A binder for this site on hemicentin-2 from Caerostris darwini has to satisfy two kinds of chemistry at once. Aromatic side chains on the target's strands offer nonpolar surface, but charged groups lie among them and need polar partners if they are covered, while an adjoining loop presents a bulky tryptophan. The binder here is a nanobody of 124 residues, numbered sequentially along the chain, as is the target. All structures and effects described below come from computational prediction and evaluation of the interface, and none is measured.

The target sequence is: MHFSVAVLSEIFLEAMVDTSAKMPCSVLQKTDDNVEFIFWYKNDGVNALYTLDARSRPLGEASHVRNETYGDRVKFYVTATQPYLQLDSLRADDSGAYFCRVDYQWSATELTKVNLIVIGKFFM

The starting design is: QVQLVESGGGLVQAGGSLRLSCAASRRTSSISEMAWFRQAPGKEREFVAKIDLSDDSTTYGDSVKGRFTISRDNAEYLVYLQMDSLKPEDTAVYYCAAREPPVPDPRRPPPKYWGQGTQVTVSS

A model of the two together, with the target as the first chain:
Amino acid sequence: MHFSVAVLSEIFLEAMVDTSAKMPCSVLQKTDDNVEFIFWYKNDGVNALYTLDARSRPLGEASHVRNETYGDRVKFYVTATQPYLQLDSLRADDSGAYFCRVDYQWSATELTKVNLIVIGKFFM
Amino acid sequence: QVQLVESGGGLVQAGGSLRLSCAASRRTSSISEMAWFRQAPGKEREFVAKIDLSDDSTTYGDSVKGRFTISRDNAEYLVYLQMDSLKPEDTAVYYCAAREPPVPDPRRPPPKYWGQGTQVTVSS
């Protein structure tokens, strides 16, 4: 049996330029299994914008690696009741499809898809 | 692509023994760990035993410690589960699983492979 990656959920968000978006990721507690990696991608990009490495450790002690393009604009809150990626200082070109890929030790990889639309702001 | 085939299941009386086998279809694959799981009707999948193929270290589920032994045949990528002192509670479909080393690959999930399962029934 071979496992394909399946989209577990699909979410649509709108957010204003110069504000923040909180993009949820479904991270399930599974009996007799553990999370190994979580990756975030934008669109069909080949490089992850965020990597969480939880190999041989509790999720709250995982290693976090951010793509330098996003730098301090991106933070992943994995121990929240509903895990989410926060993207700050939103720009129009942040719009796109974001994918959260959760890799488990034994269970099939699961995806959350977040469609983000960044809306222009009123003149201040 | 790796296929796993379980064999050795069947009907046995309580207190008896069975030996399950799991064979991988490709001898040169980079499988790093093999495991047995089981699932009884109406219950969640339960971890039984695993063996690390690099150093032969083993880990057992609490419900089977001291009664079950996982081992392997170095020449054939064959993994065995010796099940002794069987109880009716051990009745389940037993699945062999295998995985490659868990490396962070943003382009694809680490491959995991599952057999189709073999039925073990322990009568009182």

In the starting model, the target's Trp106 is surrounded by the binder's Glu33, Ala35, Phe37, Ala97, Arg99, Lys112 and Trp114. The binder's Arg99 also forms a salt bridge with target Glu36. The proline-rich CDR3 loop lies across the target's Phe37, Phe39 and Tyr41, and its backbone hydrogen-bonds to target Arg55, Tyr41 and Arg101. Every substitution below is made in the binder.

The first step assesses Pro109 to Ser, in CDR3, and predicted binding is on par with that of the starting design. The proline rests against target Thr109, whereas the serine only grazes that residue and target Arg101. The packing given up appears to contribute little, and the starting design is kept.

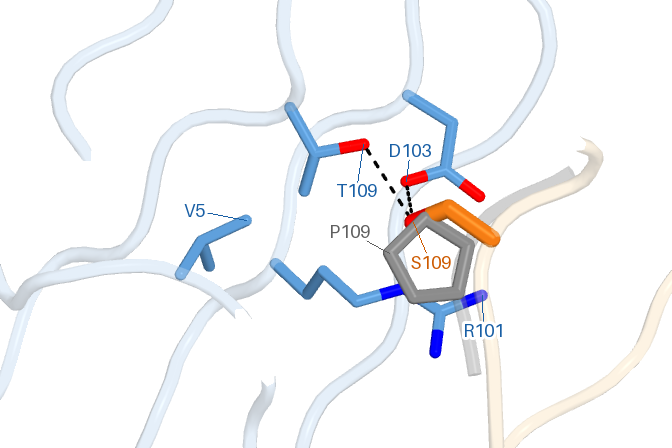
Pro109 to Ser is shown near target Arg101, Asp103 and Thr109, with the old side chain in gray, the new one in orange and target residues in blue. Only one of the repeated predictions is pictured each time, with dashes for its possible hydrogen bonds; some don't hold up in repeat predictions, and the text doesn't count them.

Judged against the best design so far, Asp105 to Ile, Pro106 to Leu and Arg108 to Leu together confer diminished predicted binding. The backbone hydrogen bonds from binder positions 105 and 108 to target Arg101 disappear. Leu106 keeps the proline's backbone bonds but not its packing on target Phe39 and Tyr41. Nearby, binder Pro102 loses its hold on target Glu36 and its bond to target Arg55, although binder Arg99 and Arg107 gain contacts. The loop seems to settle differently, and no single substitution can be blamed.

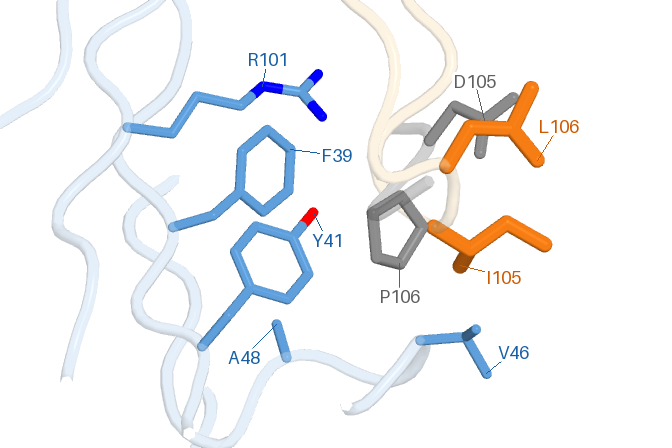
Pro106 to Leu and Asp105 to Ile are shown with target Phe39, Tyr41, Val46, Ala48 and Arg101.

Pro102 to Leu probably leaves the nanobody binding less tightly. Leucine covers the same target residues as proline, Glu36, Phe37 and Arg55, but the backbone hydrogen bond to Arg55 is gone. Since proline restricts backbone rotation, its ring may hold the carbonyl in position for that bond, which nonpolar bulk alone would not do.

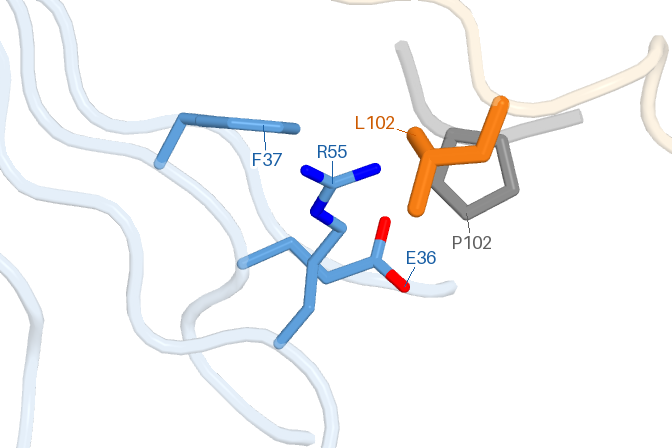
Pro102 to Leu is shown with target Glu36, Phe37 and Arg55.

The next step assesses Asp105 to Trp, and its computed binding is weaker than that of the best design so far. The backbone bond to target Arg101 is lost, and the indole merely skims target Phe39, Tyr41, Val46 and Asn47. Binder Pro102 also loses its bond to target Arg55, and binder Pro106 loses its packing on Phe39 and its bond to Tyr41. The large ring appears to displace its neighbours without finding a seat of its own.

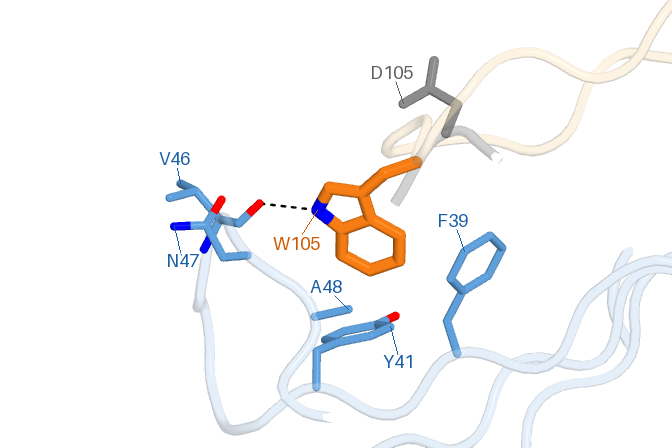
Asp105 to Trp is shown with target Phe39, Tyr41, Val46, Asn47 and Ala48.

Against the same design, Arg99 to Trp, Pro102 to Ala and Pro106 to Ala confer greatly diminished predicted binding. The variant cannot be placed reliably on the target, so its contacts are unknown. It lacks the charge that paired with target Glu36 and the rings that lay on the aromatic strands, and any of these losses could matter.

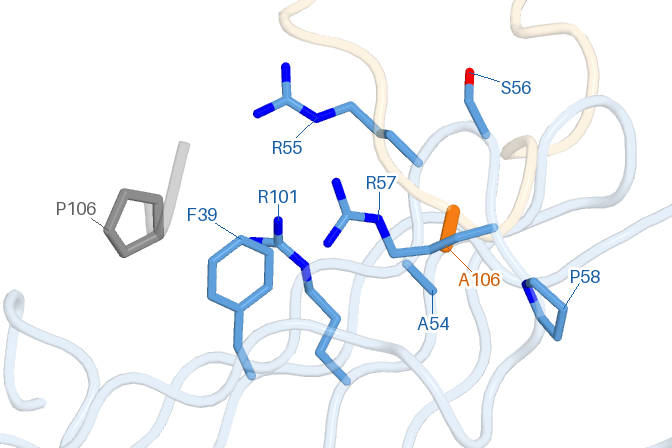
Pro106 to Ala is shown with the variant laid onto the earlier design's pose, near target Phe39, Arg55 and Arg101.

Pro104 to Gly with Arg107 to Gln probably leaves binding about as tight as before. Glycine gives up most of the proline's contact with target Phe37 and Phe39, and binder Pro102 and Pro109 lose some packing. In return, Gln107 settles against target Val46, and binder Arg99 bonds to the backbone of target Gln105. Gains and losses may cancel, and the pair is not carried forward.

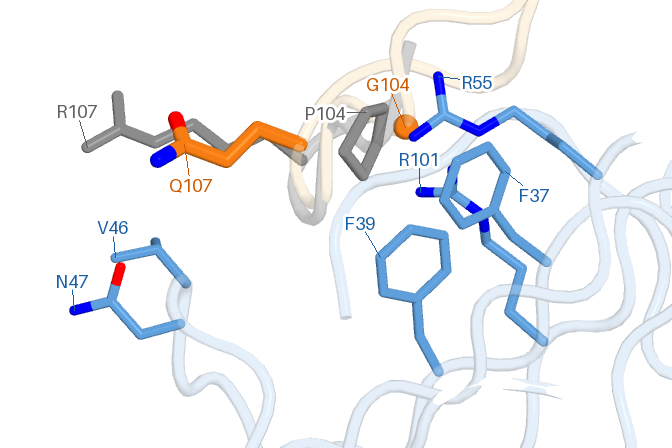
Arg107 to Gln and Pro104 to Gly are shown with target Phe37, Phe39, Val46 and Arg55.

The following step assesses Asp56 to Gly in CDR2 with Glu100 to Asp in CDR3, and predicted binding is stronger than that of the best design so far. Neither position touches the target consistently, before or after, so the contacts do not explain the gain. An indirect effect on loop shape or charge is possible. Both substitutions are carried forward.

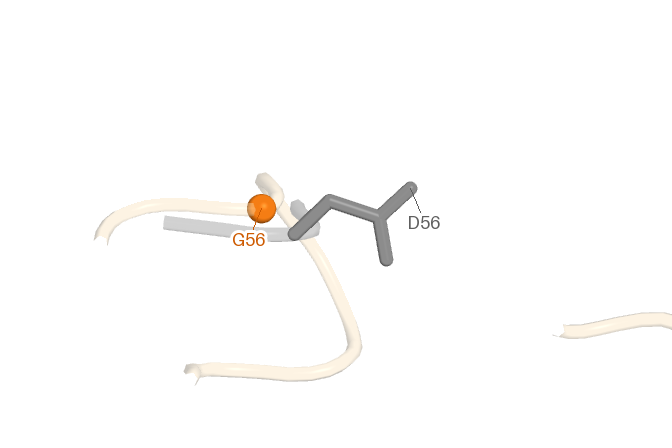
Asp56 to Gly is shown, with no target residue close enough to be drawn.

Judged against this updated design, Glu33 to Asn, Pro102 to Gly and Pro104 to Gly confer much poorer computed binding. No dependable arrangement of the complex emerges. Glu33, in CDR1, had bordered target Trp106, and both prolines had lain against target Phe37 and Arg55. Glycine at 104 was tolerated earlier, which points toward the other substitutions or toward excess flexibility when the glycines are combined.

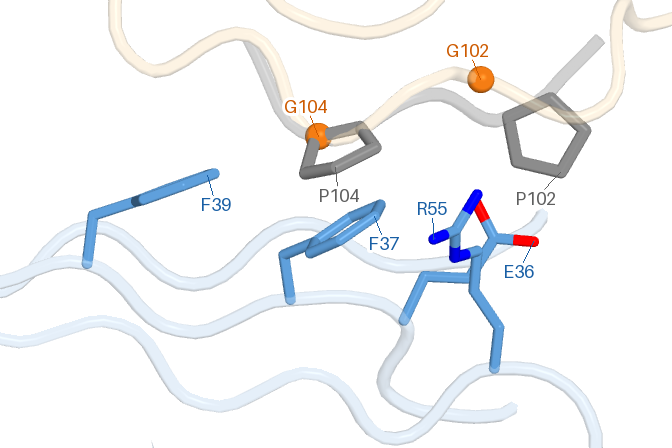
Pro102 to Gly and Pro104 to Gly are shown with target Glu36, Phe37, Phe39 and Arg55.

Pro110 to Thr probably leaves the nanobody binding more tightly. The proline had pressed against target Asp103, while the threonine makes only a glancing contact with target Phe37. The backbone of binder Arg108, however, recovers a hydrogen bond to target Arg101 that was present at the start and had since lapsed. Removing this ring may free the loop to make that bond, or may uncover a carboxylate that prefers water. Thr110 is retained.

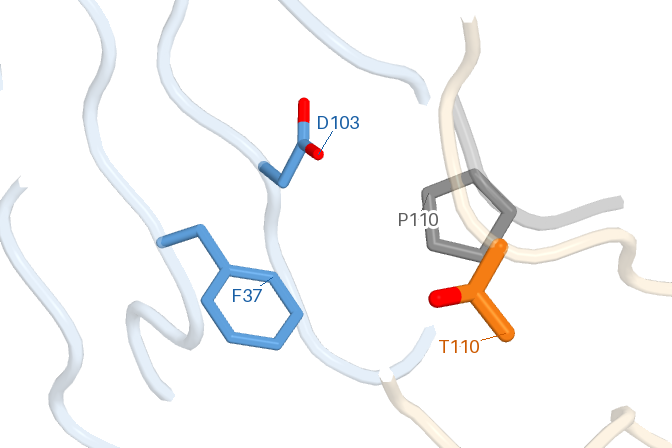
Pro110 to Thr is shown with target Phe37 and Asp103.

The variant assessed next carries Pro104 to Ile, Arg108 to Ile and Pro109 to Phe, and its predicted binding is comparable to that of the best design so far. Ile104 reaches beyond target Phe37 and Arg55 to Phe39, Thr51 and Asp53. Ile108 preserves the backbone bond to target Arg101, and Phe109 adds packing on that arginine. Binder Pro106 gains contact with target Asn47 and Ala48, while binder Asp105 loses its bond to Arg101. The broader contact brings no net benefit, perhaps because isoleucine crowds polar groups, and the set is not kept.

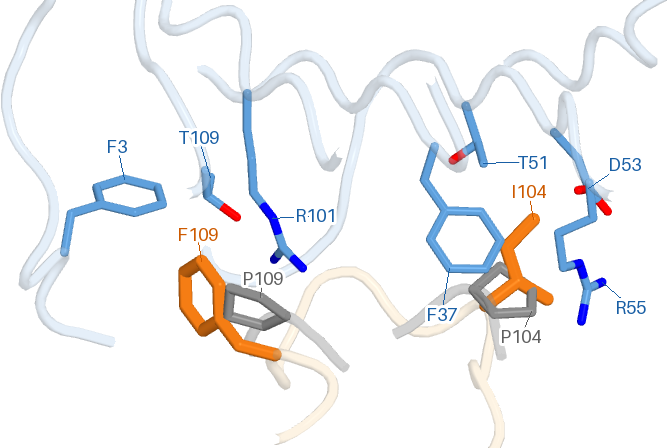
Pro104 to Ile and Pro109 to Phe are shown with target Phe3, Phe37, Asp53, Arg55, Arg101 and Thr109.

Relative to the best design so far, Arg99 to Ser, Pro102 to Ser and Asp105 to Asn confer sharply reduced predicted binding. The model finds no convincing placement. Serine cannot replace the salt bridge to target Glu36 or constrain the backbone beside target Arg55, and the effect of Asn105 cannot be separated from these changes.

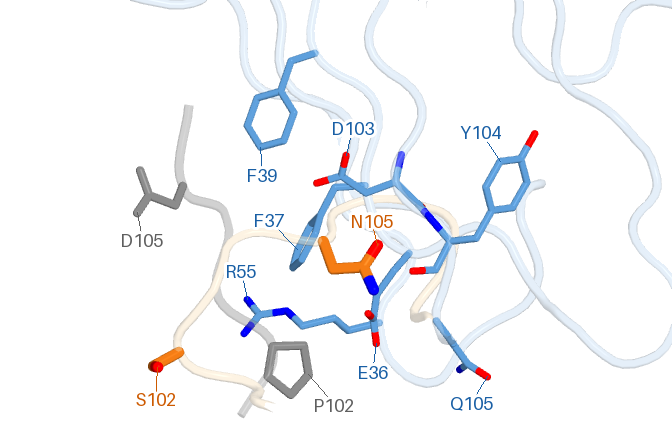
Asp105 to Asn and Pro102 to Ser are shown with the variant laid onto the earlier design's pose, near target Glu36, Phe37, Phe39 and Arg55.

Arg99 to Ile, Pro104 to Leu and Pro106 to Val probably leave the nanobody binding far less tightly. Its position on the target is uncertain. All the new side chains are hydrophobic, but none offers a charge to target Glu36 or the rigidity of proline, which suggests that nonpolar surface alone is insufficient here.

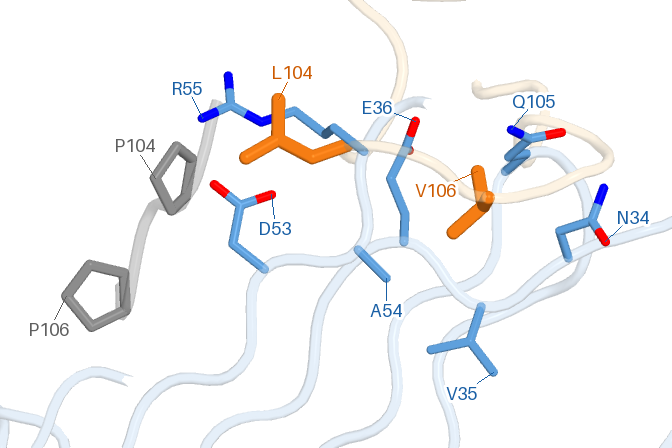
Pro104 to Leu and Pro106 to Val are shown with the variant laid onto the earlier design's pose, near target Glu36, Asp53, Arg55 and Gln105.

Another step assesses Arg108 to Ile, Pro109 to Phe and Pro111 to Lys, and computed binding is stronger than that of the best design so far. Ile108 keeps the backbone bond to target Arg101 while removing a like charge from its vicinity. Phe109 trades the proline's contact with target Phe3 for packing on Arg101, a plausible partner for an aromatic ring, and still touches target Thr109. Binder Pro106 again extends to target Asn47 and Ala48, and binder Asp105 again loses its bond. Lys111, like the proline before it, makes no lasting contact. Because Ile108 and Phe109 gave no gain alongside Ile104, the difference may lie in keeping Pro104 or in an indirect effect of Lys111. All three substitutions are carried forward.

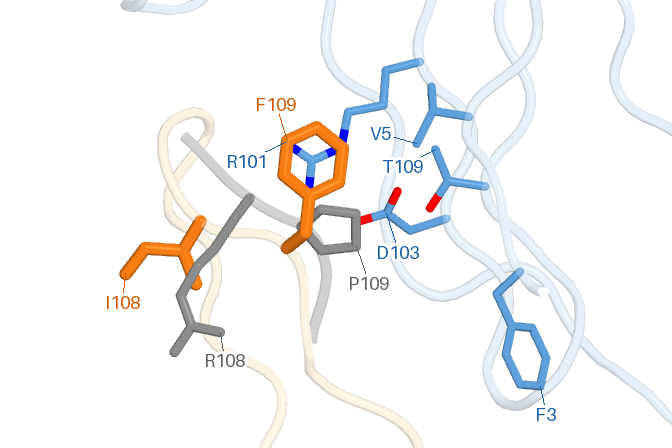
Pro109 to Phe and Arg108 to Ile are shown with target Phe3, Val5, Arg101, Asp103 and Thr109.

Judged against that design, Ala35 to Ser, Asp105 to Glu and Phe109 to Tyr confer diminished predicted binding. Ser35, in CDR1, hardly reaches target Trp106, against which the alanine had packed. Glu105 remains as peripheral as the aspartate. Tyr109 adds contact with target Phe3 and Val5, while binder Pro106 slips off target Asn47. A more polar, looser lining around the tryptophan is a plausible cause, though it is not isolated.

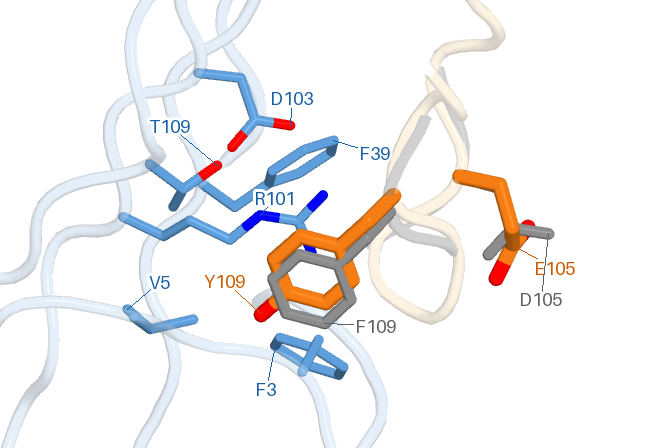
Phe109 to Tyr and Asp105 to Glu are shown with target Phe3, Val5, Phe39 and Arg101.

Arg99 to Thr, Pro106 to Lys and Ile108 to Thr probably leave binding far weaker. No trustworthy complex is obtained. Besides removing the salt bridge to target Glu36, the set puts a flexible cation where proline had nestled among target Phe39, Tyr41, Asn47 and Ala48, close to the positively charged target Arg101. Either change could be costly.

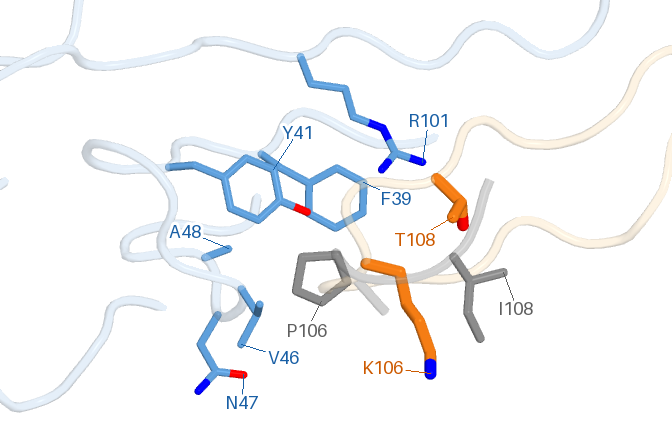
Pro106 to Lys and Ile108 to Thr are shown with target Phe39, Tyr41, Asn47, Ala48 and Arg101.

The next variant carries Glu33 to Arg and Ala97 to Tyr, and its predicted binding is much weaker than that of the best design so far. It too lacks a reliable placement. Both original residues line the space occupied by target Trp106. Tyrosine may fill the room that the indole needs, and the charge reversal at binder position 33 may disturb the same pocket.

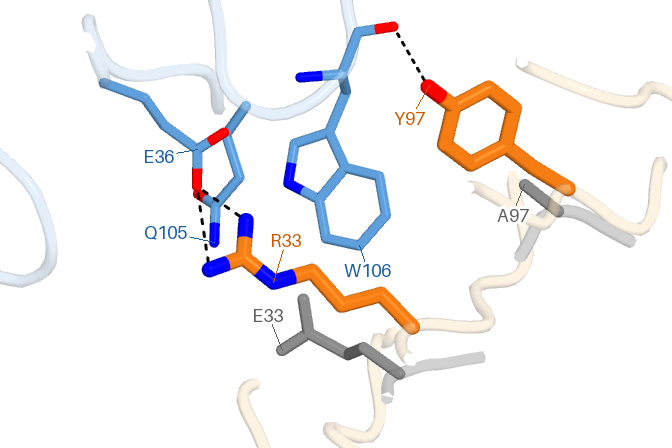
Glu33 to Arg and Ala97 to Tyr are shown with target Glu36, Gln105 and Trp106.

The best design overall combines Asp56 to Gly, Glu100 to Asp, Arg108 to Ile, Pro109 to Phe, Pro110 to Thr and Pro111 to Lys. Its interface is modelled with confidence, and it is predicted to bind far better than the starting design.

Its sequence is: QVQLVESGGGLVQAGGSLRLSCAASRRTSSISEMAWFRQAPGKEREFVAKIDLSDGSTTYGDSVKGRFTISRDNAEYLVYLQMDSLKPEDTAVYYCAARDPPVPDPRIFTKKYWGQGTQVTVSS

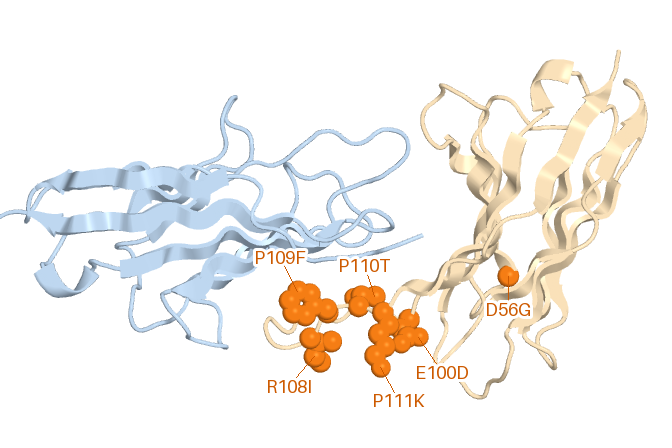
The whole final complex is shown with the target in pale blue, the binder in pale orange and the side chains that differ from the start as orange spheres.

The predictions favor a binder that encloses target Trp106, with small alanines at 35 and 97, aromatic walls from Phe37 and Trp114, and Glu33, Arg99 and Lys112 alongside. They favor arginine at binder position 99 to pair with target Glu36, although it is only ever replaced together with other residues. Across the target's aromatic strands, they favor prolines at binder positions 102 and 106, where the backbone bonds to target Arg55, Tyr41 and Arg101, with the clearest evidence at 102. Binder positions 108 to 111 are more adaptable, accepting isoleucine, phenylalanine, threonine and lysine in that order, with the backbone of 108 and the ring of 109 engaging target Arg101. The changes to avoid, on these predictions, are tryptophan at binder position 105, leucine at 102, and combinations that remove Arg99, replace Pro102 or Pro106, or make the pocket for the target's tryptophan more crowded or more polar.